# Shaping a minibinder against a Roadblock/LAMTOR2 domain protein

We begin with a 73-residue helical minibinder, modelled against a helix and the neighbouring loops and strand of a Roadblock/LAMTOR2 domain-containing protein from Syntrophoarchaeum.

Target sequence: MDLKEIKNILMDIHESIGEKSLGLAVGTIDGEVVVGTETAGKEFDAEIAVQGFSKALKDGKNIFNELDAGDLMYVMMASSEKIGLVMPVGERYLLGLAARWGLNLRRAMFEMRIAQNHLAEPLYG

Starting binder: NVLKYVYLFKDYGDLVLKLTDSEKKEVRDLFTQEEDEIEEVLKEDISDEKIIKKILKIQIKYQAKIQKVFDRH

This is the structural model for those sequences.
Amino acid sequence: MDLKEIKNILMDIHESIGEKSLGLAVGTIDGEVVVGTETAGKEFDAEIAVQGFSKALKDGKNIFNELDAGDLMYVMMASSEKIGLVMPVGERYLLGLAARWGLNLRRAMFEMRIAQNHLAEPLYG
Amino acid sequence: NVLKYVYLFKDYGDLVLKLTDSEKKEVRDLFTQEEDEIEEVLKEDISDEKIIKKILKIQIKYQAKIQKVFDRH
């Protein structure tokens, strides 16, 4: 596992998205942080975020399994102030983004899909 | 904040893997141009309804431009 490469991938996404990104993290599906972005301020706590992202993925997977609806691809969560977007990276990890409203969702999905592919080697290899 | 009412979603999926580095740069530049146009609309002294309509129109325009990059494959 190459933590520096993972961190660089996350920071590149965070910088590409810009001001609307609160932060990104890679974690295990059990809710343990592997790497999170270094962000200014205290609006992003990678440990809290990964715990929530893990629960959302697990619950989403269970719901679609019970409905015989195929594999979960991602979960998008929205509050009055913020957006969360999480997707699996293989079977054991997750990639999550916390952001403000006004986020360009198409840019975020574009960058996260690229990163999902690029994260396999530094995580598994 | 009117941005809560204007969003266009697209999951490009594994199609992102077909793009060259140059094509990824083209798409990123288009996202930046789109965002710059939206910022200019947000500065206009017009109703929220008109701002929302203008932003949606910008988003549709840029999605079509981005789709053309993907459609090369």
């Amino acid at each position: 596992m190459d933590l520096k490469e993972i961190k660089n991938i996350l920071m590149d996404i965070h910088e590409s998205i810009g001001e609307k990104s609160l932060g990104l993290a890679v974690g295990t599906i059990d809710g343990e942080v592997v790497v999170g972005t270094e962000t200014a301020g205290k609006e992003f706590d990678a440990e809290i975020a990964v715990q929530g992202f893990s629960k959302a993925l697990k619950d989403g997977k269970n719901i679609f399994n019970e409905l015989d609806a195929g594999d979960l691809m991602y979960v998008m969560m929205a509050s009055s102030e913020k957006i969360g977007l999480v997707m699996p990276v293989g079977e054991r990890y997750l990639l999550g983004l916390a952001a403000r409203w006004g986020l360009n969702l198409r840019r975020a999905m574009f960058e996260m899909r690229i990163a999902q592919n690029h994260l396999a080697e530094p995580l598994y290899g | 904040n009117v941005l809560k009412y204007v969003y266009l979603f697209k999951d490009y999926g594994d199609l992102v893997l077909k793009l060259t580095d140059s094509e990824k740069k083209e798409v990123r530049d288009l996202f930046t141009q789109e965002e710059d146009e939206i910022e200019e609309v947000l500065k206009e002294d017009i109703s929220d309804e008109k701002i929302i309509k203008k932003i949606l129109k910008i988003q549709i325009k840029y999605q079509a431009k981005i789709q053309k990059v993907f459609d090369r494959h």

The binder's Y12, V16, L19, V27, F31 and F70 gather around target F110, while its F9 rests against target Y74, L105 and M109. Binder D11, E34 and E35 form salt bridges with target R113, R106 and R107, respectively.

Every structure and outcome here is computed, and none has been confirmed by experiment. Each variant is built on and compared with the current lead, initially this starting design.

## Variant 1

Claim: L19G + R28L + E35P gives a better predicted binder than the current lead. Agree or disagree?

Result: Disagree; it is predicted to bind far worse.

No reliable pose emerges. In the lead, L19 touches target F110, R28 pairs with target E111, and E35 bonds to target N104 and R107. Losing these side chains could explain the drop, and proline may also distort the binder's third helix.

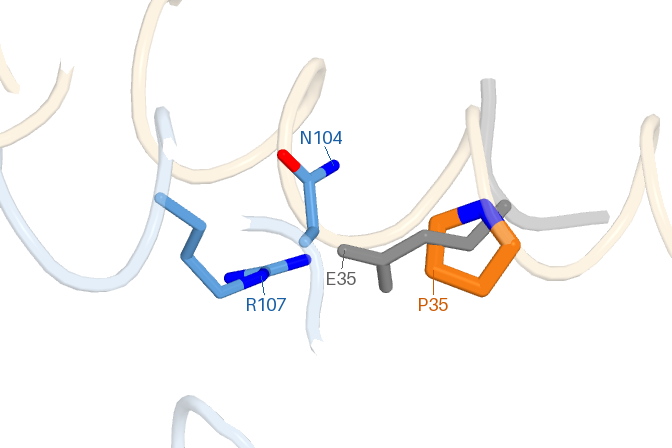
E35P overlaid on the earlier pose, with the old side chain gray, the new one orange, and target N104 and R107 blue. Here and below, any dashes link polar atoms that lie close in one sampled model; a bond that most other predictions lack is treated as absent in the text.

## Variant 2

Weaker or stronger in prediction: the binder with K10E + E34Q + E35A?

Result: Much weaker.

The binder cannot be placed with confidence. K10 had rested on target R106, and the other two replacements remove the negative charges facing target R106 and R107, a plausible cause.

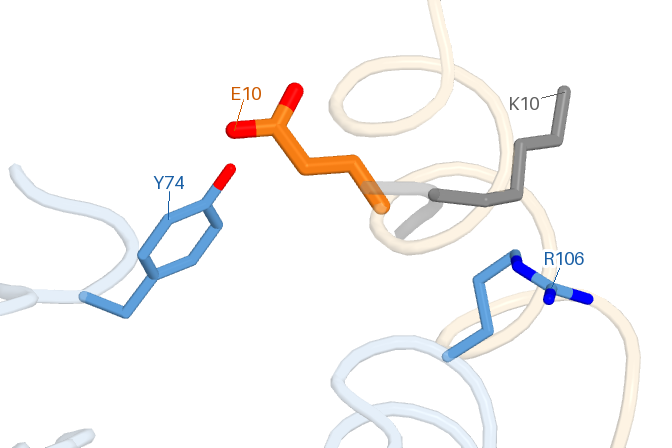
K10E overlaid on the earlier pose, near target Y74 and R106.

## Variant 3

Is predicted binding better after L3E + L8Y + L17N, or not?

Result: Better, yes. This becomes the current lead.

E3 keeps leucine's contact with target G102 and adds a salt bridge to target K20. N17 adds a hydrogen bond to target N117, which leucine only leaned on. Y8 stays against target R106 but loses the backbone hydrogen bond. Matching polar partners at the interface's edges probably helps, though no replacement is tested alone.

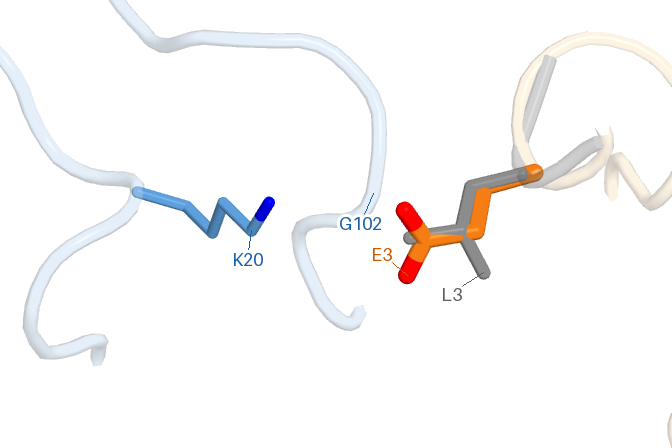
L3E beside target K20 and G102.

## Variant 4

Can you tell me whether Y7A + S22E + Y62A is expected to bind less or more avidly than the current lead?

Result: Less avidly.

Alanine gives up Y7's packing against target M76, W101 and L105, and E3's bridge to target K20 disappears. Binder positions 22 and 62 have no lasting target contact before or after, but may matter through the fold, so the cause stays open.

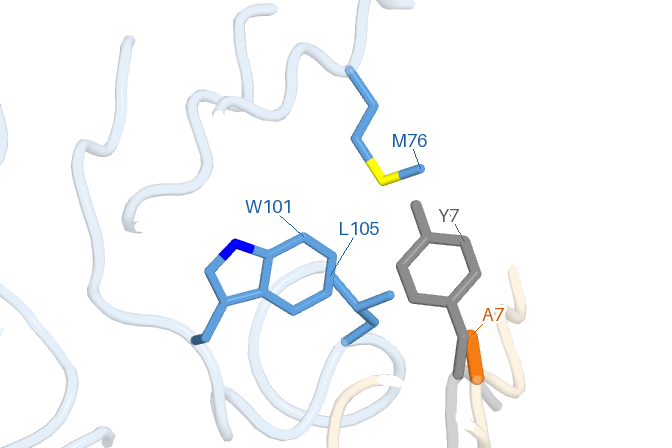
Y7A with target M76, W101 and L105.

## Variant 5

Would you say F9Y + L19N + E35N damages the modelled interface?

Result: Yes, predicted binding suffers greatly.

Y9 gains a hydrogen bond to target Y74 but leaves target L105. N19 scarcely reaches target F110, where leucine packed. N35 still bonds to target N104 but cannot form the salt bridge with R107. The new hydrogen bond apparently cannot repay the lost packing and charge.

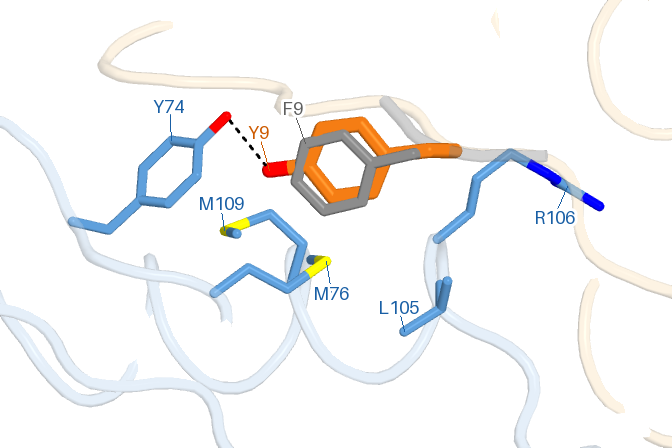
F9Y among target Y74, M76, L105 and M109.

## Variant 6

Suppose E34K + E35R + F70A were present. Would we expect a poorer binder?

Result: Yes, a far poorer one is predicted.

There is no trustworthy pose. Positive side chains replace the acids that paired with target R106 and R107, so repulsion is likely. Alanine also removes a ring that lay against target F110.

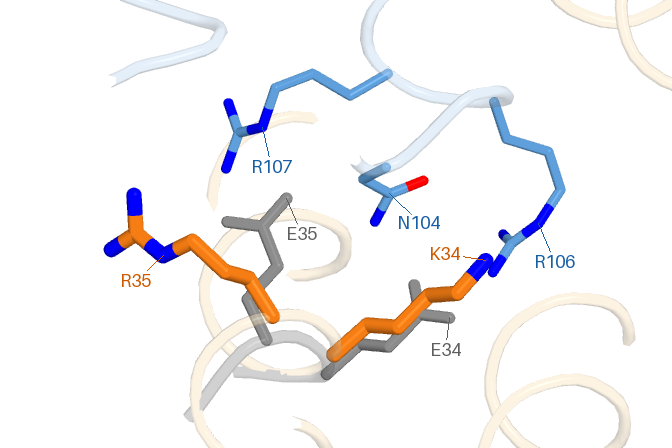
E35R and E34K overlaid on the earlier pose, by target N104, R106 and R107.

## Variant 7

Claim: E3R + K4L + K24Q improves predicted binding. Agree or disagree?

Result: Disagree; it is much worse.

R3 trades the bridge to target K20 for one to target E81 and bonds to the target's S80 backbone. L4 loses lysine's hold on target S80 and W101, while Q24 preserves packing on target F110 and I114. Binder Y5 replaces Y7 against target W101, suggesting an unfavorable rearrangement around the first helix.

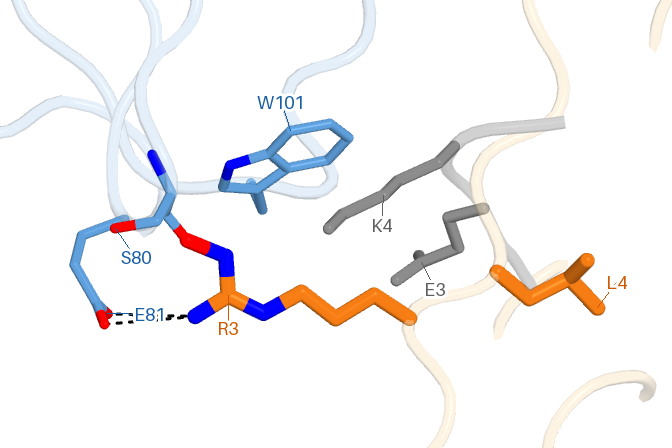
E3R and K4L near target S80, E81 and W101, with the old binder overlaid on the new pose.

## Variant 8

Weaker or stronger, as modelled: the binder with Y7A + K10Y + L56R?

Result: Stronger. All three replacements pass into the current lead.

A7 only grazes target W101 and L105, Y10 lies on target R106 as lysine did, and position 56 still has no steady target contact. These contacts do not explain the gain. Since Y7A also appears in variant 4, that tyrosine seems dispensable, at least in this company.

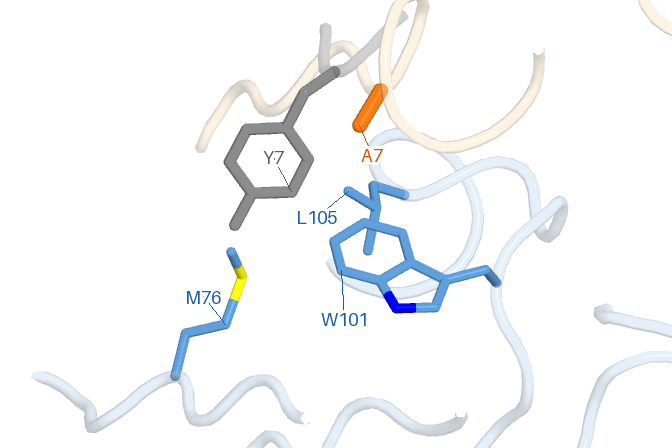
Y7A beside target M76, W101 and L105.

## Variant 9

Is computed binding better after Y10I + K24F + E34D, or not?

Result: No, it is worse.

I10 still touches target R106, and F24 target F110 and I114. The shorter D34 keeps the salt bridge to target R106 but loses the hydrogen bond to N104, and binder Q63 stops bonding to R106. Reach may matter here as well as charge.

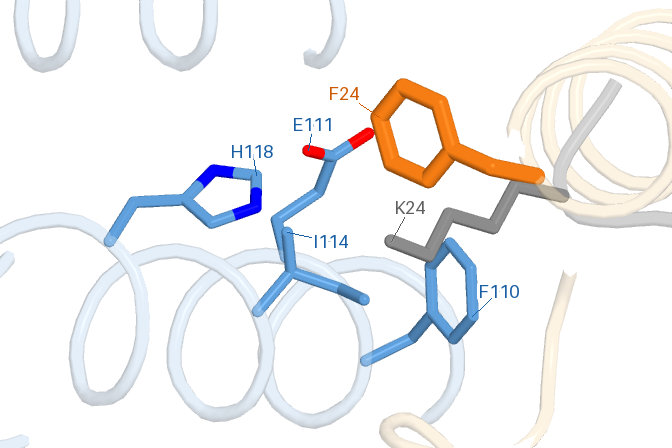
K24F with target F110, E111, I114 and H118.

## Variant 10

May I ask whether Y8W + N17S + K24L is predicted to bind less or more avidly?

Result: Less avidly.

W8 loses tyrosine's contact with target R106, and S17 no longer bonds to target N117, though L24 maintains lysine's packing. The binder shifts, detaching E3 from target K20 and breaking K4's bond to target S80. The bulkier tryptophan may drive that movement.

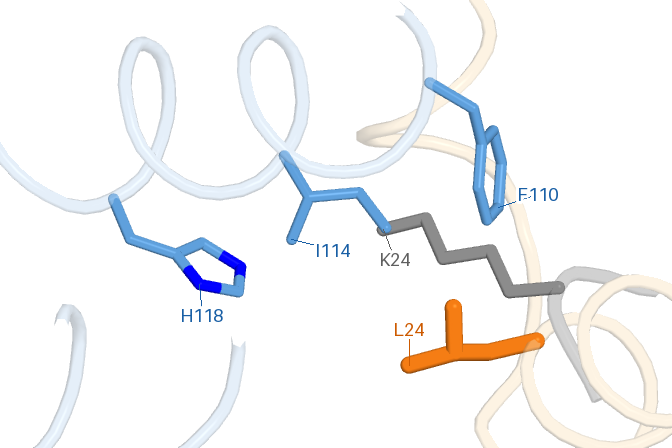
K24L with target F110, I114 and H118.

## Variant 11

Could you tell me whether E3A + V16I + I66W harms the interface?

Result: Yes, binding is expected to suffer badly.

A3 touches target W101 but forfeits the K20 salt bridge. I16 keeps valine's partners, and W66 packs against target R106, which isoleucine only brushed. Meanwhile F9 leaves target L105, and D11 leaves target M109. Both the lost charge and the added bulk are suspects.

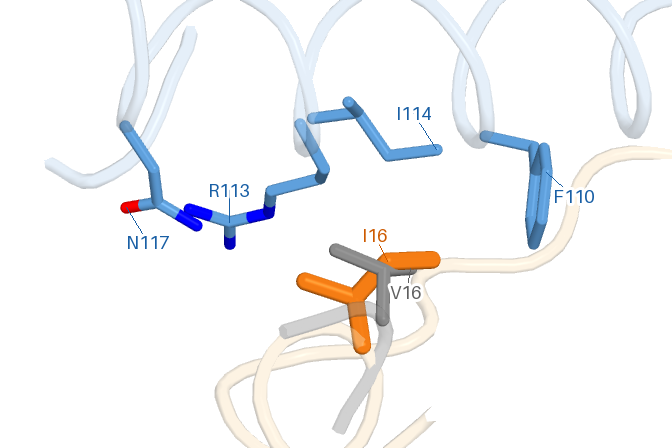
V16I among target F110, R113, I114 and N117.

## Variant 12

Suppose we have K4L + V16W + F31D. Does the predicted binder become poorer?

Result: Yes, far poorer.

No dependable pose is found. F31 had covered target R106, R107 and F110; aspartate offers those arginines a charge but cannot supply a ring's broad surface. Tryptophan may crowd valine's place beside target F110, and K4L removes the lysine that bonded to target S80.

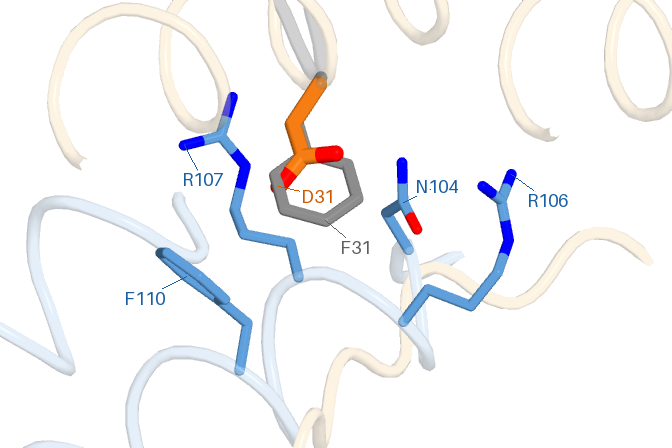
F31D overlaid on the earlier pose, by target N104, R106, R107 and F110.

## Variant 13

Claim: D11N + V16I + E34T outdoes the current lead in predicted binding. Agree or disagree?

Result: Disagree; it falls far short.

Neutral N11 and T34 lose the salt bridges to target R113 and R106, and T34 also loses the bond to target N104. I16 again keeps valine's contacts. The missing acids are the likelier explanation, although V16I is not cleared.

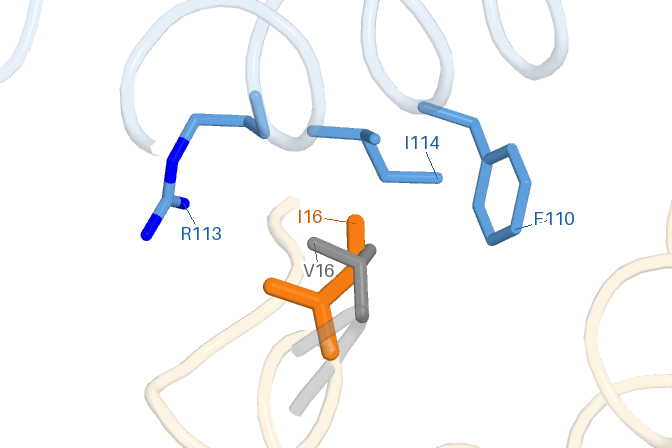
V16I against target F110, R113 and I114.

## Variant 14

Weaker or stronger: predicted binding with Y12E + K24L + E35Q?

Result: Far weaker.

E12 bridges to target R106 but abandons tyrosine's packing on F110, and binder E34 loses its own bridge to that arginine. Q35 lets go of target N104 and R107, while L24 packs as lysine did. The new acid seems merely to displace an existing partner.

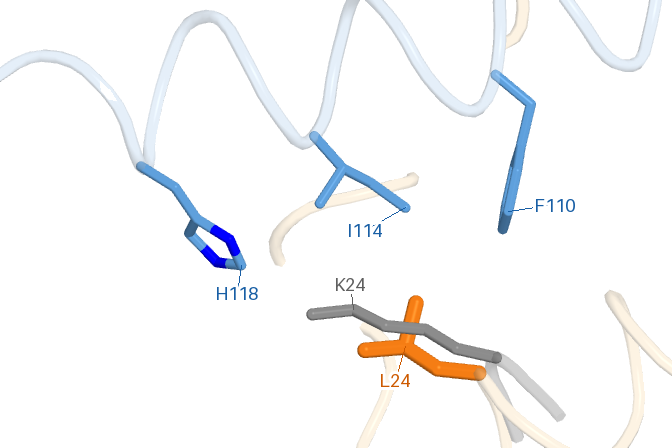
K24L beside target F110, I114 and H118.

## Variant 15

Is modelled binding better after Y10Q + V16P + Q63K, or not?

Result: It is worse.

Q10 remains against target R106. P16 keeps target F110 and I114 but loses R113, and may strain the binder's second helix. K63 gives up glutamine's hydrogen bond to target R106 and brings a like charge near it, which is probably unfavorable.

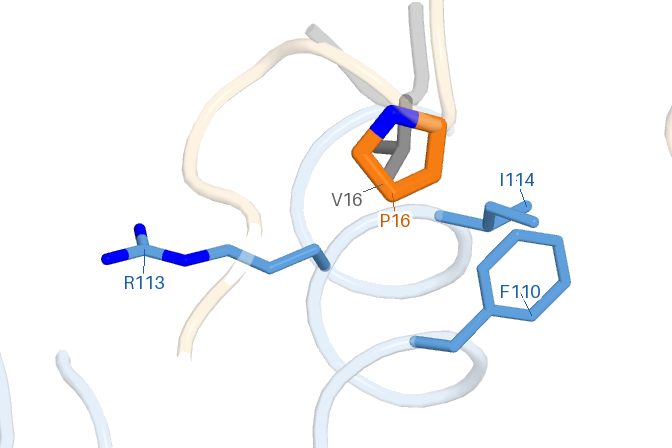
V16P with target F110, R113 and I114.

## Variant 16

Would you expect F9K + Y12K + E35I to bind less or more avidly?

Result: Far less avidly, by prediction.

The binder's placement becomes uncertain. Lysines replace rings that covered target M76, M109 and F110, and isoleucine removes the acid paired with target R107. Extra positive charge presumably suits neither the nonpolar patches nor the arginines around them.

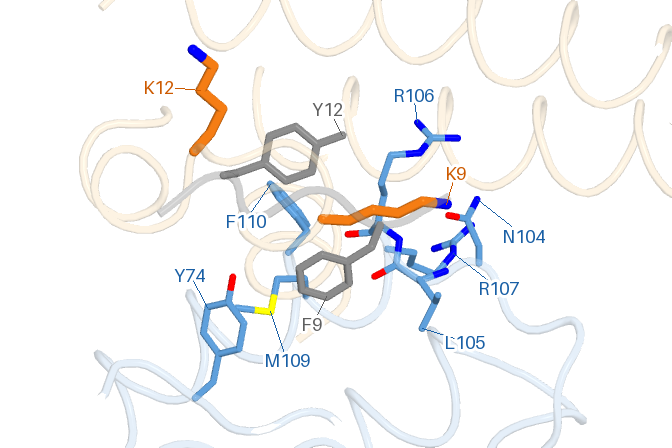
F9K and Y12K overlaid on the earlier pose, near target Y74, L105, R106, M109 and F110.

## Variant 17

Can you say whether Y12F + L19F + E35D damages the interface?

Result: Yes, computed binding drops sharply.

All three keep their partners: F12 and F19 touch target F110, and D35 bonds to target N104 and R107. Elsewhere, N17 loses its hydrogen bond to target N117, while D14 gains a bridge to target R113. The contacts leave so large a drop unexplained.

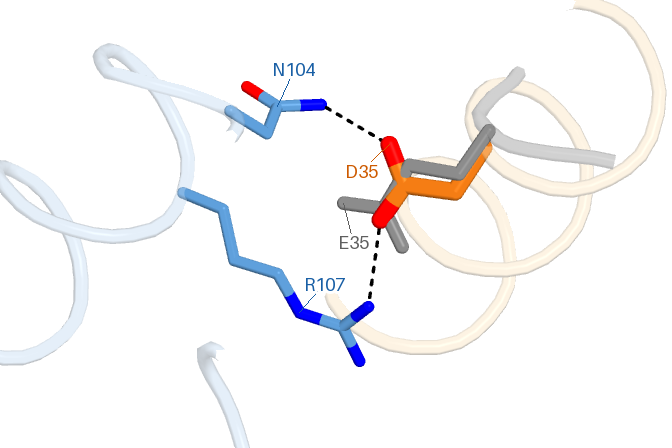
E35D with target N104 and R107.

## Variant 18

Imagine F31L + Q59M + Q63N in place. Would predicted binding be poorer?

Result: Yes, much poorer.

L31 keeps target R107 but loses R106 and F110, as does binder Y12 for the latter pair. The shorter N63 misses the hydrogen bond to target R106, which position 59 only skims before and after. Nonpolar character alone may be insufficient at position 31; the ring perhaps supports its neighbours too.

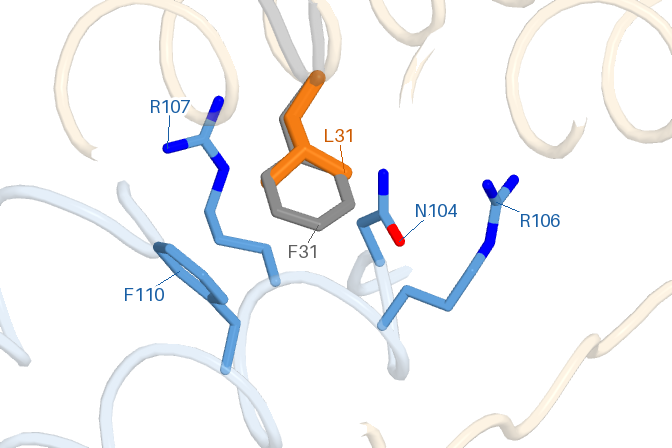
F31L among target N104, R106, R107 and F110.

## Variant 19

Claim: F9S + L19M + Q59E makes a better predicted binder. Agree or disagree?

Result: Disagree; it is far worse.

Small, polar S9 retains target Y74 but loses M76, L105 and M109. M19 still meets target F110, and E59 forms no bridge to target R106. E3 and K4 also lose their bonds to target K20 and S80, suggesting that F9 helps seat this end of the binder.

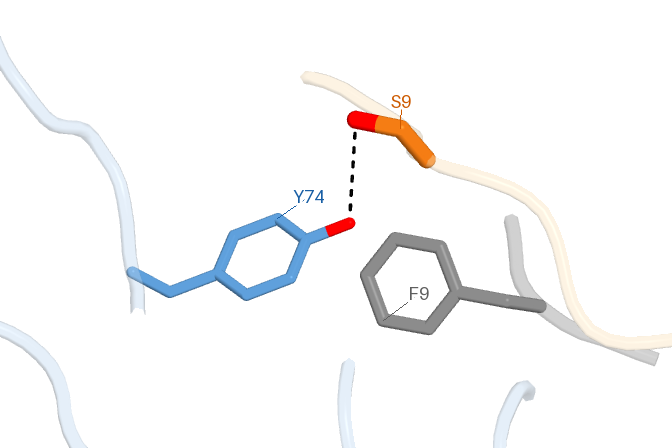
F9S beside target Y74, with the old binder overlaid on the new pose.

## The final design

Variant 8 is the best overall. It carries L3E + Y7A + L8Y + K10Y + L17N + L56R and is predicted to bind far better than the start, with a confidently modelled interface.

Final sequence: NVEKYVAYFYDYGDLVNKLTDSEKKEVRDLFTQEEDEIEEVLKEDISDEKIIKKIRKIQIKYQAKIQKVFDRH

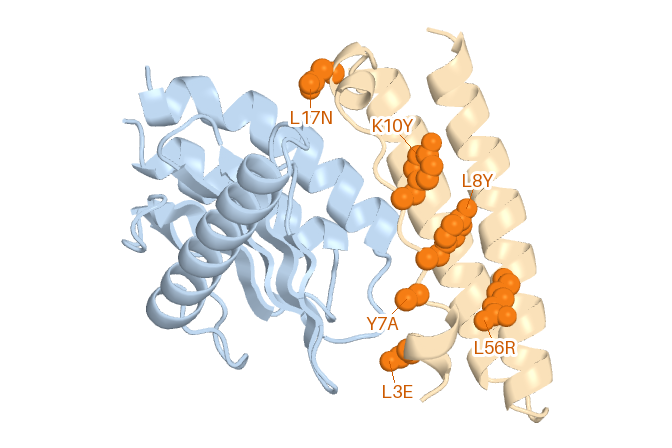
The final complex, with the target pale blue, the binder pale orange, and side chains that differ from the start as orange spheres.

## What does this target want?

Because replacements come in groups, preferences at single positions are inferences. The predictions favor acids facing the target's arginines: binder D11 for R113, E34 for R106 and E35 for R107, with both glutamates also reaching target N104. Every variant replacing E35 fares far worse, even with aspartate.

They also favor fitted nonpolar packing: binder F9 on target Y74, M76, L105 and M109; binder Y12 and F31 across target R106 and F110; and aliphatic V16 and L19 against target F110. Around this core, polar partners appear useful: E3 for target K20, K4 for target S80, N17 for target N117 and Q63 for target R106.

The predictions argue against neutralizing, reversing or shortening the central acids, shrinking the rings at binder positions 9 and 31, enlarging positions 16 and 19, or putting proline into the interface helices.